Substitutions in a minibinder directed at KhpA

The starting design was a 63-residue minibinder that laid its first and third helices against a largely helical face of KhpA, a bacterial RNA-binding protein. Nothing was measured in a laboratory: all structures and effects on binding were computed.

Target sequence: MAEKTPAYQAFLEYVIKSLVDHPDDVRIERKIDEMGVLLSVRINQEDMGQVIGKGGATIKAIRNLVKIIGMKNRARVNLKLEEPVKKEGSGVEDLKI

Starting design: MDRSELEKAVYELAEILAKRYGGSPEVKERANKLKEMASGDADDDDILEFLVEMAKLALENRR

In silico complex, binder last:
Amino acid sequence: MAEKTPAYQAFLEYVIKSLVDHPDDVRIERKIDEMGVLLSVRINQEDMGQVIGKGGATIKAIRNLVKIIGMKNRARVNLKLEEPVKKEGSGVEDLKI
Amino acid sequence: MDRSELEKAVYELAEILAKRYGGSPEVKERANKLKEMASGDADDDDILEFLVEMAKLALENRR
């Protein structure tokens, strides 16, 4: 029987979804290579602030806990919060009036 | 990774979930218990499991 969601990914999914206003937009992708496990998280752009938190405190807490769960499961687990997909010409800094 | 880093991370998430789901007395009560476990001598595995269950409960209380 194939396990679809390892413990550290299940942990991340529940926590992220509980913190965001758009839980249906949460996507977690797991990649395994010789360096370990990379969990890449994409979320709604409007939720980035909630997940990162003031001074990055929230995402740091999540990252640390994911690493601990990984070590308990004999995996080197790294978390990456992906930038939302940028639309061409939609950036505020690029906006010329 | 030392216990202090685990405690800080757990406290941060417990605070956030308690504020976000403060309309749920069960979530708030679990957040307080989680902080108590993290500050005390509870086993790391028990703390992490309790946090997952708290997050699950928070999601169930979404409208």

On the binder's first helix, Leu6, Ala9, Val10, Leu13, Ile16 and Leu17 covered a nonpolar strip that included target Leu19, Ala61, Ile62, Leu65 and Ile68. Arg20 formed a salt bridge with target Asp21 and hydrogen bonds to the backbone of target Ser18, Leu19 and Val20. The third helix rested on target Phe11, Tyr14 and Val15, while its Asp45 paired with target Lys72. Throughout, residues not marked as the target's belong to the binder.

Against the starting design, glutamine in place of Leu6, aspartate in place of Glu12, leucine in place of Arg20 and phenylalanine in place of Ala55 were predicted to give a far poorer binder. No reliable pose emerged. Leucine cannot supply arginine's salt bridge or hydrogen bonds, although any of the substitutions could have contributed.

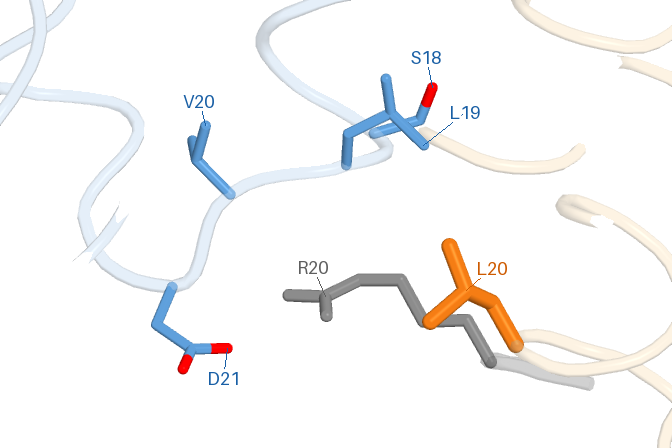
Leucine (orange) in place of Arg20 (gray), with target Ser18, Leu19, Val20 and Asp21 in blue. These views use one predicted model apiece and draw its polar contacts as dashes; the text goes by what most predictions agree on, which may be fewer bonds.

The starting design next received serine in place of Ala9, isoleucine in place of Leu59 and glutamine in place of Arg63. Predicted binding was enhanced. Ser9 still lay against target Ala61 and Leu65 and added a possibly helpful hydrogen bond to target Asn64. Ile59 kept leucine's partners, position 63 stayed free, and Arg62 gained a hydrogen bond to the backbone of target Lys17. This design became the running best.

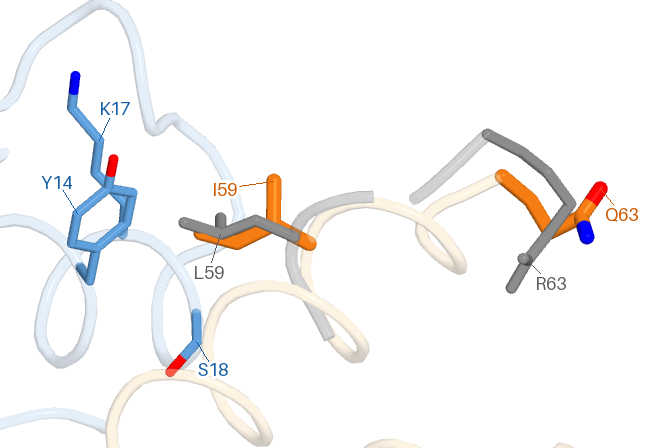
Isoleucine in place of Leu59 and glutamine in place of Arg63, with target Tyr14, Lys17 and Ser18.

With serine in place of Val10, threonine in place of Leu13, glutamine in place of Asp44 and tyrosine in place of Val52, modelled binding fell sharply. The binder could not be placed with confidence. Val10 had covered target Leu65, and Leu13 target Ala61 and Ile62, a nonpolar surface that smaller, polar side chains probably suited poorly.

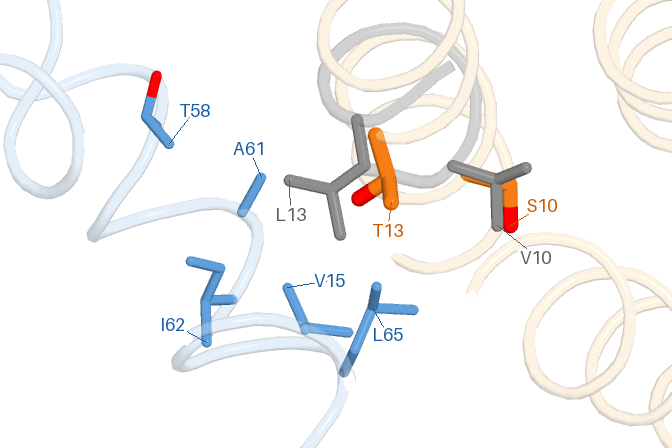
Threonine in place of Leu13 and serine in place of Val10, with target Ala61, Ile62 and Leu65.

Against the running best, methionine in place of Ser9, leucine in place of Arg20, tryptophan in place of Asp44 and phenylalanine in place of Val52 were predicted to leave a much weaker binder. Its pose was uncertain. Position 20 again lost its charge, and the larger residues at 9 and 52 may have crowded the interface.

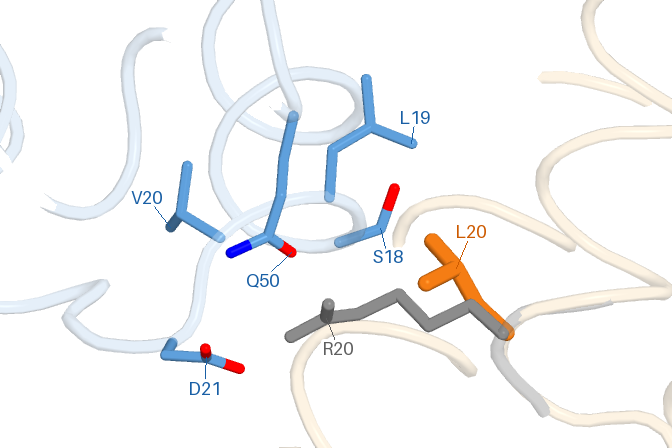
Leucine in place of Arg20, laid onto the earlier pose beside target Ser18, Asp21 and Gln50.

The binder was then changed by leucine in place of Glu12, asparagine in place of Arg20, arginine in place of Asp45 and threonine in place of Arg62. Severe impairment of binding was predicted, with no dependable pose. The partners of target Asp21 and Lys72 were both gone, and Arg45 might have repelled that lysine.

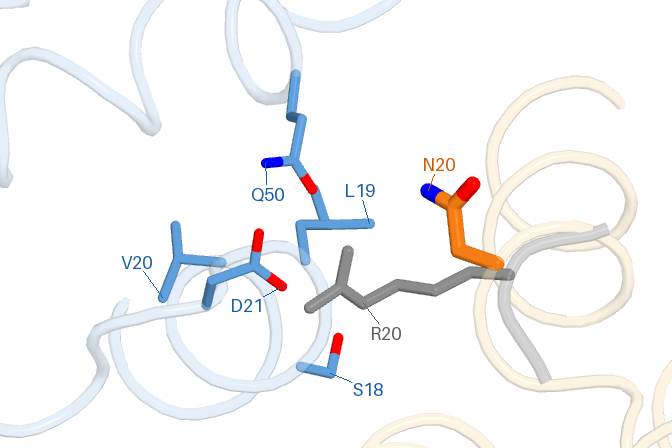
Asparagine in place of Arg20, laid onto the earlier pose beside target Ser18, Asp21 and Gln50.

With tryptophan in place of Met1, methionine in place of Leu13, histidine in place of Tyr21 and leucine in place of Val52, computed binding stayed about level, and the running best stood. Met13 kept leucine's contacts and added target Leu19, Trp1 added target Ile68, and His21 preserved the hydrogen bond to the backbone of target Ser18. Reduced packing against target Ser18 and Leu65 may have offset the gains.

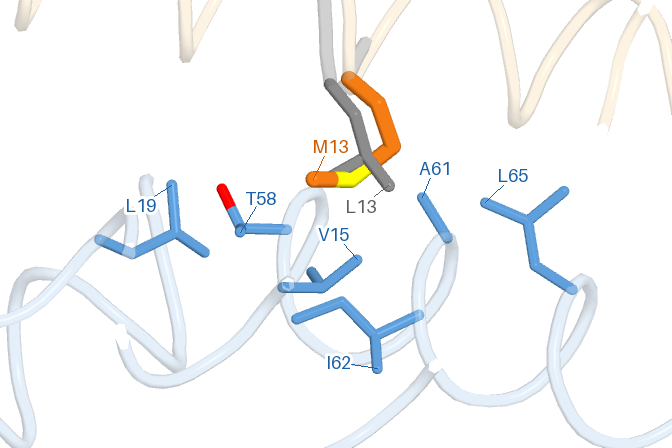
Methionine in place of Leu13, with target Leu19, Ala61 and Ile62.

Glycine in place of Ser9, glutamine in place of Glu12, lysine in place of Arg20 and arginine in place of Tyr21 were predicted to make a poorer binder than the running best. Glycine, lacking a side chain, only grazed target Ala61 and Leu65, and the hydrogen bonds from positions 9, 12 and 20 disappeared. Lys20 and Arg21 both paired with target Asp21, apparently without making up the loss.

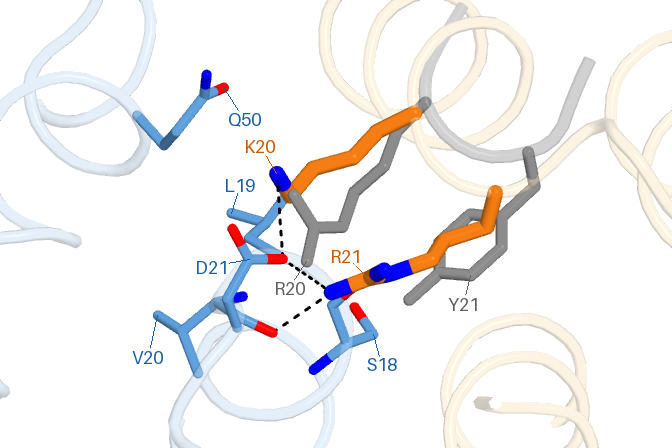
Lysine in place of Arg20 and arginine in place of Tyr21, with target Ser18, Val20 and Asp21.

Another design carried tyrosine in place of Leu6 and tryptophan in place of Val52. Modelled binding was impaired. Both rings reached further, Tyr6 to target Leu65 and Trp52 to target Ala7 and Ala10. However, Leu17 lost its packing against target Leu19, and Arg20 against target Val20, suggesting that the bulk shifted the binder.

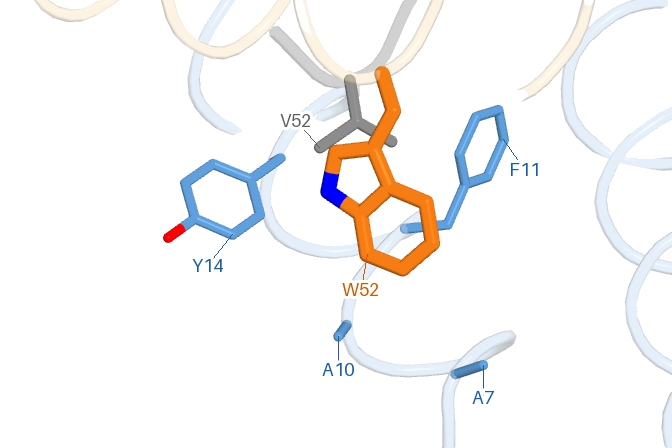
Tryptophan in place of Val52, with target Ala7, Ala10, Phe11 and Tyr14.

With leucine in place of Glu12, lysine in place of Arg20, arginine in place of Glu60 and glutamine in place of Arg62, predicted binding went up, and all were carried forward. Lys20 retained the salt bridge to target Asp21, Leu12 the contact with target Ala57, and Gln62 the hydrogen bond to the backbone of target Lys17. Arg60 found no lasting partner and several hydrogen bonds vanished, so the contacts did not explain the gain. They did suggest that charge mattered more than hydrogen bonding at position 20.

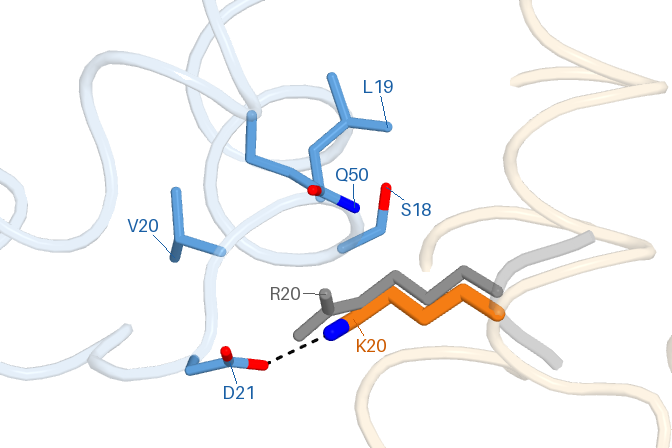
Lysine in place of Arg20, with target Leu19, Asp21 and Gln50.

Against this running best, asparagine in place of Glu5, phenylalanine in place of Leu13, glutamate in place of Ile16 and tryptophan in place of Asp45 were predicted to weaken binding. Phe13 left target Ile62 for target Val15 and Leu19. Glu16 traded packing against target Leu19 and Thr58 for a hydrogen bond to target Gln50, and Trp45 touched target Lys72 without pairing with its charge. Either exchange could have been costly.

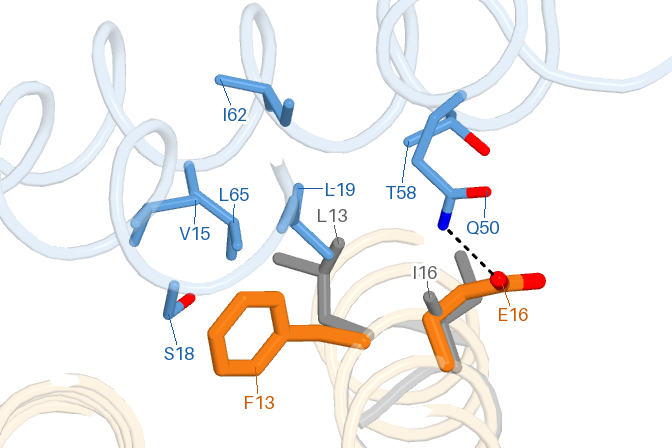
Phenylalanine in place of Leu13 and glutamate in place of Ile16, with target Val15, Leu19, Gln50 and Ile62.

The binder next took arginine in place of Lys19 and leucine in place of Met54. Computed binding improved, making this the running best. Neither position touched the target steadily before or after, so the contacts offered no explanation, though an effect on the binder's own helices was possible.

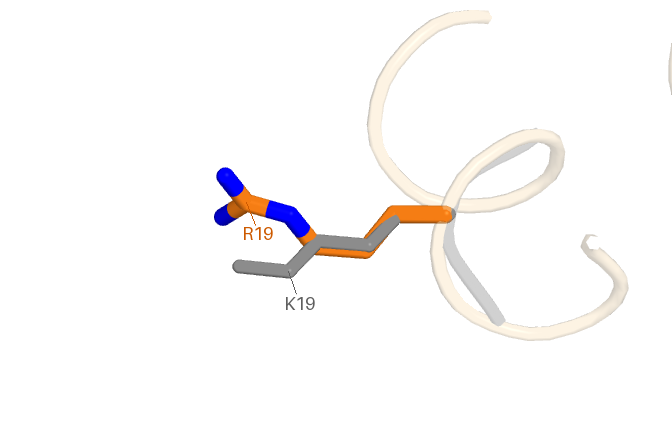
Arginine in place of Lys19, with no target residue near enough to draw.

With histidine in place of Glu5, isoleucine in place of Leu6, tyrosine in place of Asp45 and leucine in place of Ala55, expected binding went down. Leu55 added target Phe11 and Val15, but the first helix lost contacts with target Ser18, Leu19 and Ile62. Tyr45 also gave up the salt bridge to target Lys72, a plausible part of the cost.

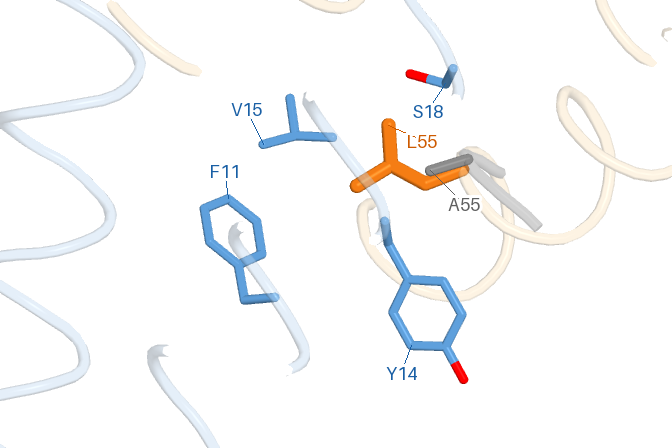
Leucine in place of Ala55, with target Phe11, Tyr14 and Val15.

Asparagine in place of Glu5, phenylalanine in place of Ser9, histidine in place of Tyr21 and glutamine in place of Ala55 were predicted to leave a far poorer binder than the running best. No trustworthy pose was found. Phenylalanine may not have fitted against target Ala61 and Leu65, nor polar glutamine beside target Tyr14.

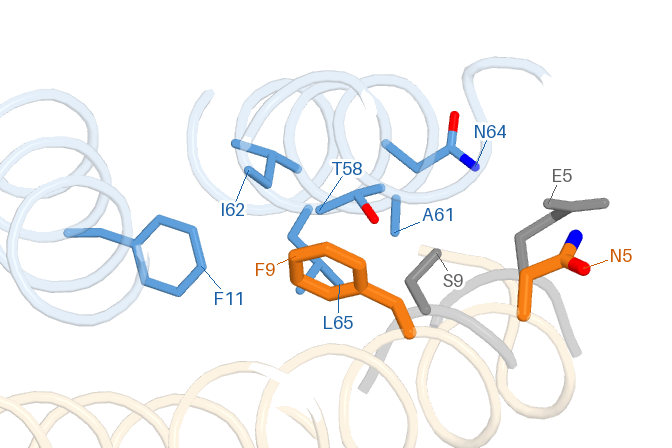
Phenylalanine in place of Ser9 and asparagine in place of Glu5, laid onto the earlier pose beside target Ala61, Asn64 and Leu65.

The binder was changed by lysine in place of Leu12, phenylalanine in place of Leu51 and tryptophan in place of Ile59. A large loss of predicted binding followed. Lys12 and Phe51 both gained contacts, but Trp59 left target Tyr14 and Ser18 for target Pro23, and Gln62 lost its hydrogen bond to target Lys17. The large ring may have unseated the end of the third helix.

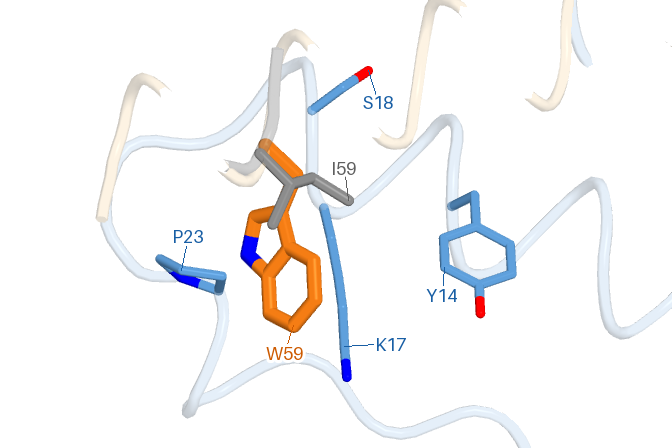
Tryptophan in place of Ile59, with target Tyr14, Lys17, Ser18 and Pro23.

With serine in place of Met1, methionine in place of Asp2, methionine in place of Leu51 and threonine in place of Val52, modelled binding rose, and all were kept. Met2 settled against target Ile68 and Met71, which Met1 had only brushed, perhaps usefully extending the nonpolar interface. Met51 stayed on target Phe11, while position 52 moved from that ring to target Tyr14.

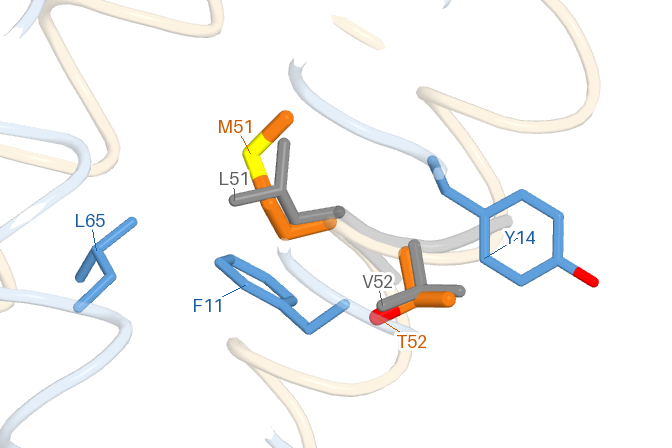
Threonine in place of Val52 and methionine in place of Leu51, with target Phe11, Tyr14 and Leu65.

Against the running best, aspartate in place of Glu49, valine in place of Thr52, leucine in place of Ala55 and lysine in place of Gln62 were predicted to leave binding essentially unchanged, and were not kept. Lys62 added hydrogen bonds to the backbone of target Ser18 and Val20, and Leu55 reached target Phe11, while Leu17 lost target Ser18. The extra contacts brought no evident benefit.

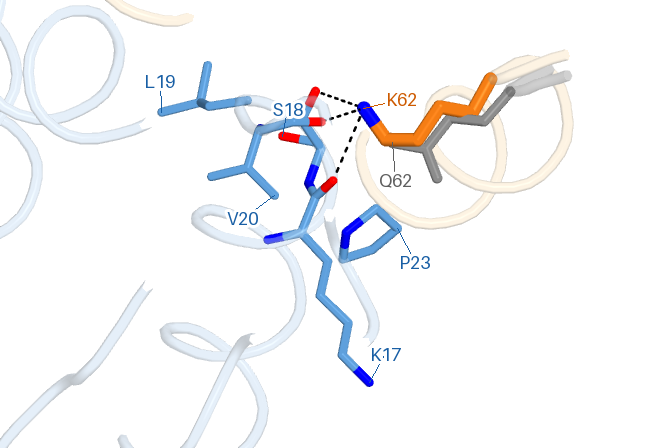
Lysine in place of Gln62, with target Lys17, Ser18, Val20 and Pro23.

The best design overall was the one that introduced Ser1, Met2, Met51 and Thr52, having inherited Ser9, Leu12, Arg19, Lys20, Leu54, Ile59, Arg60, Gln62 and Gln63. It was predicted to bind far better than the start, through a confidently modelled interface.

Final design: SMRSELEKSVYLLAEILARKYGGSPEVKERANKLKEMASGDADDDDILEFMTELAKLAIRNQQ

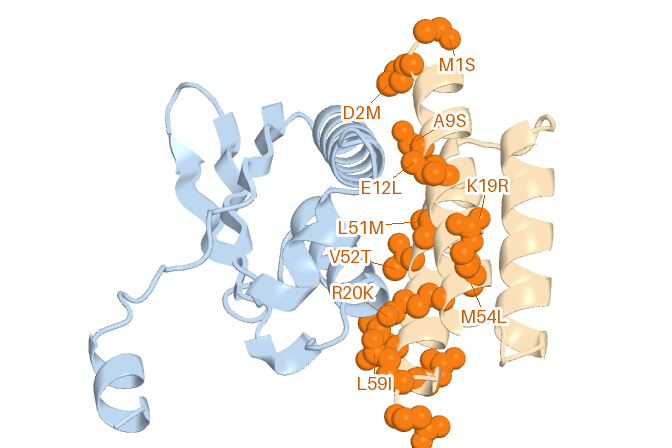
The final complex, with the target pale blue, the binder pale orange and side chains that differ from the start as orange spheres.

Because substitutions always came in groups, preferences at single positions remained inferences. On the first helix, the predictions favored nonaromatic, nonpolar side chains at 2, 6, 10, 13, 16 and 17, along the surface from target Met71 to target Leu19. They favored a small residue such as serine at 9, and Tyr21 bonded to the backbone of target Ser18. On the third helix, they favored Leu48 against target Ile69 and small or medium side chains at 51, 52, 55 and 59 around target Phe11 and Tyr14. Every running best had a positive charge at 20 for target Asp21 and a negative one at 45 for target Lys72.

The predictions went against designs that removed either charge, made positions 10, 13 or 16 polar, or put aromatic rings at 9, 13, 52, 55 or 59. A close fit that preserved both salt bridges generally fared better than added bulk, even when that bulk touched more of the target.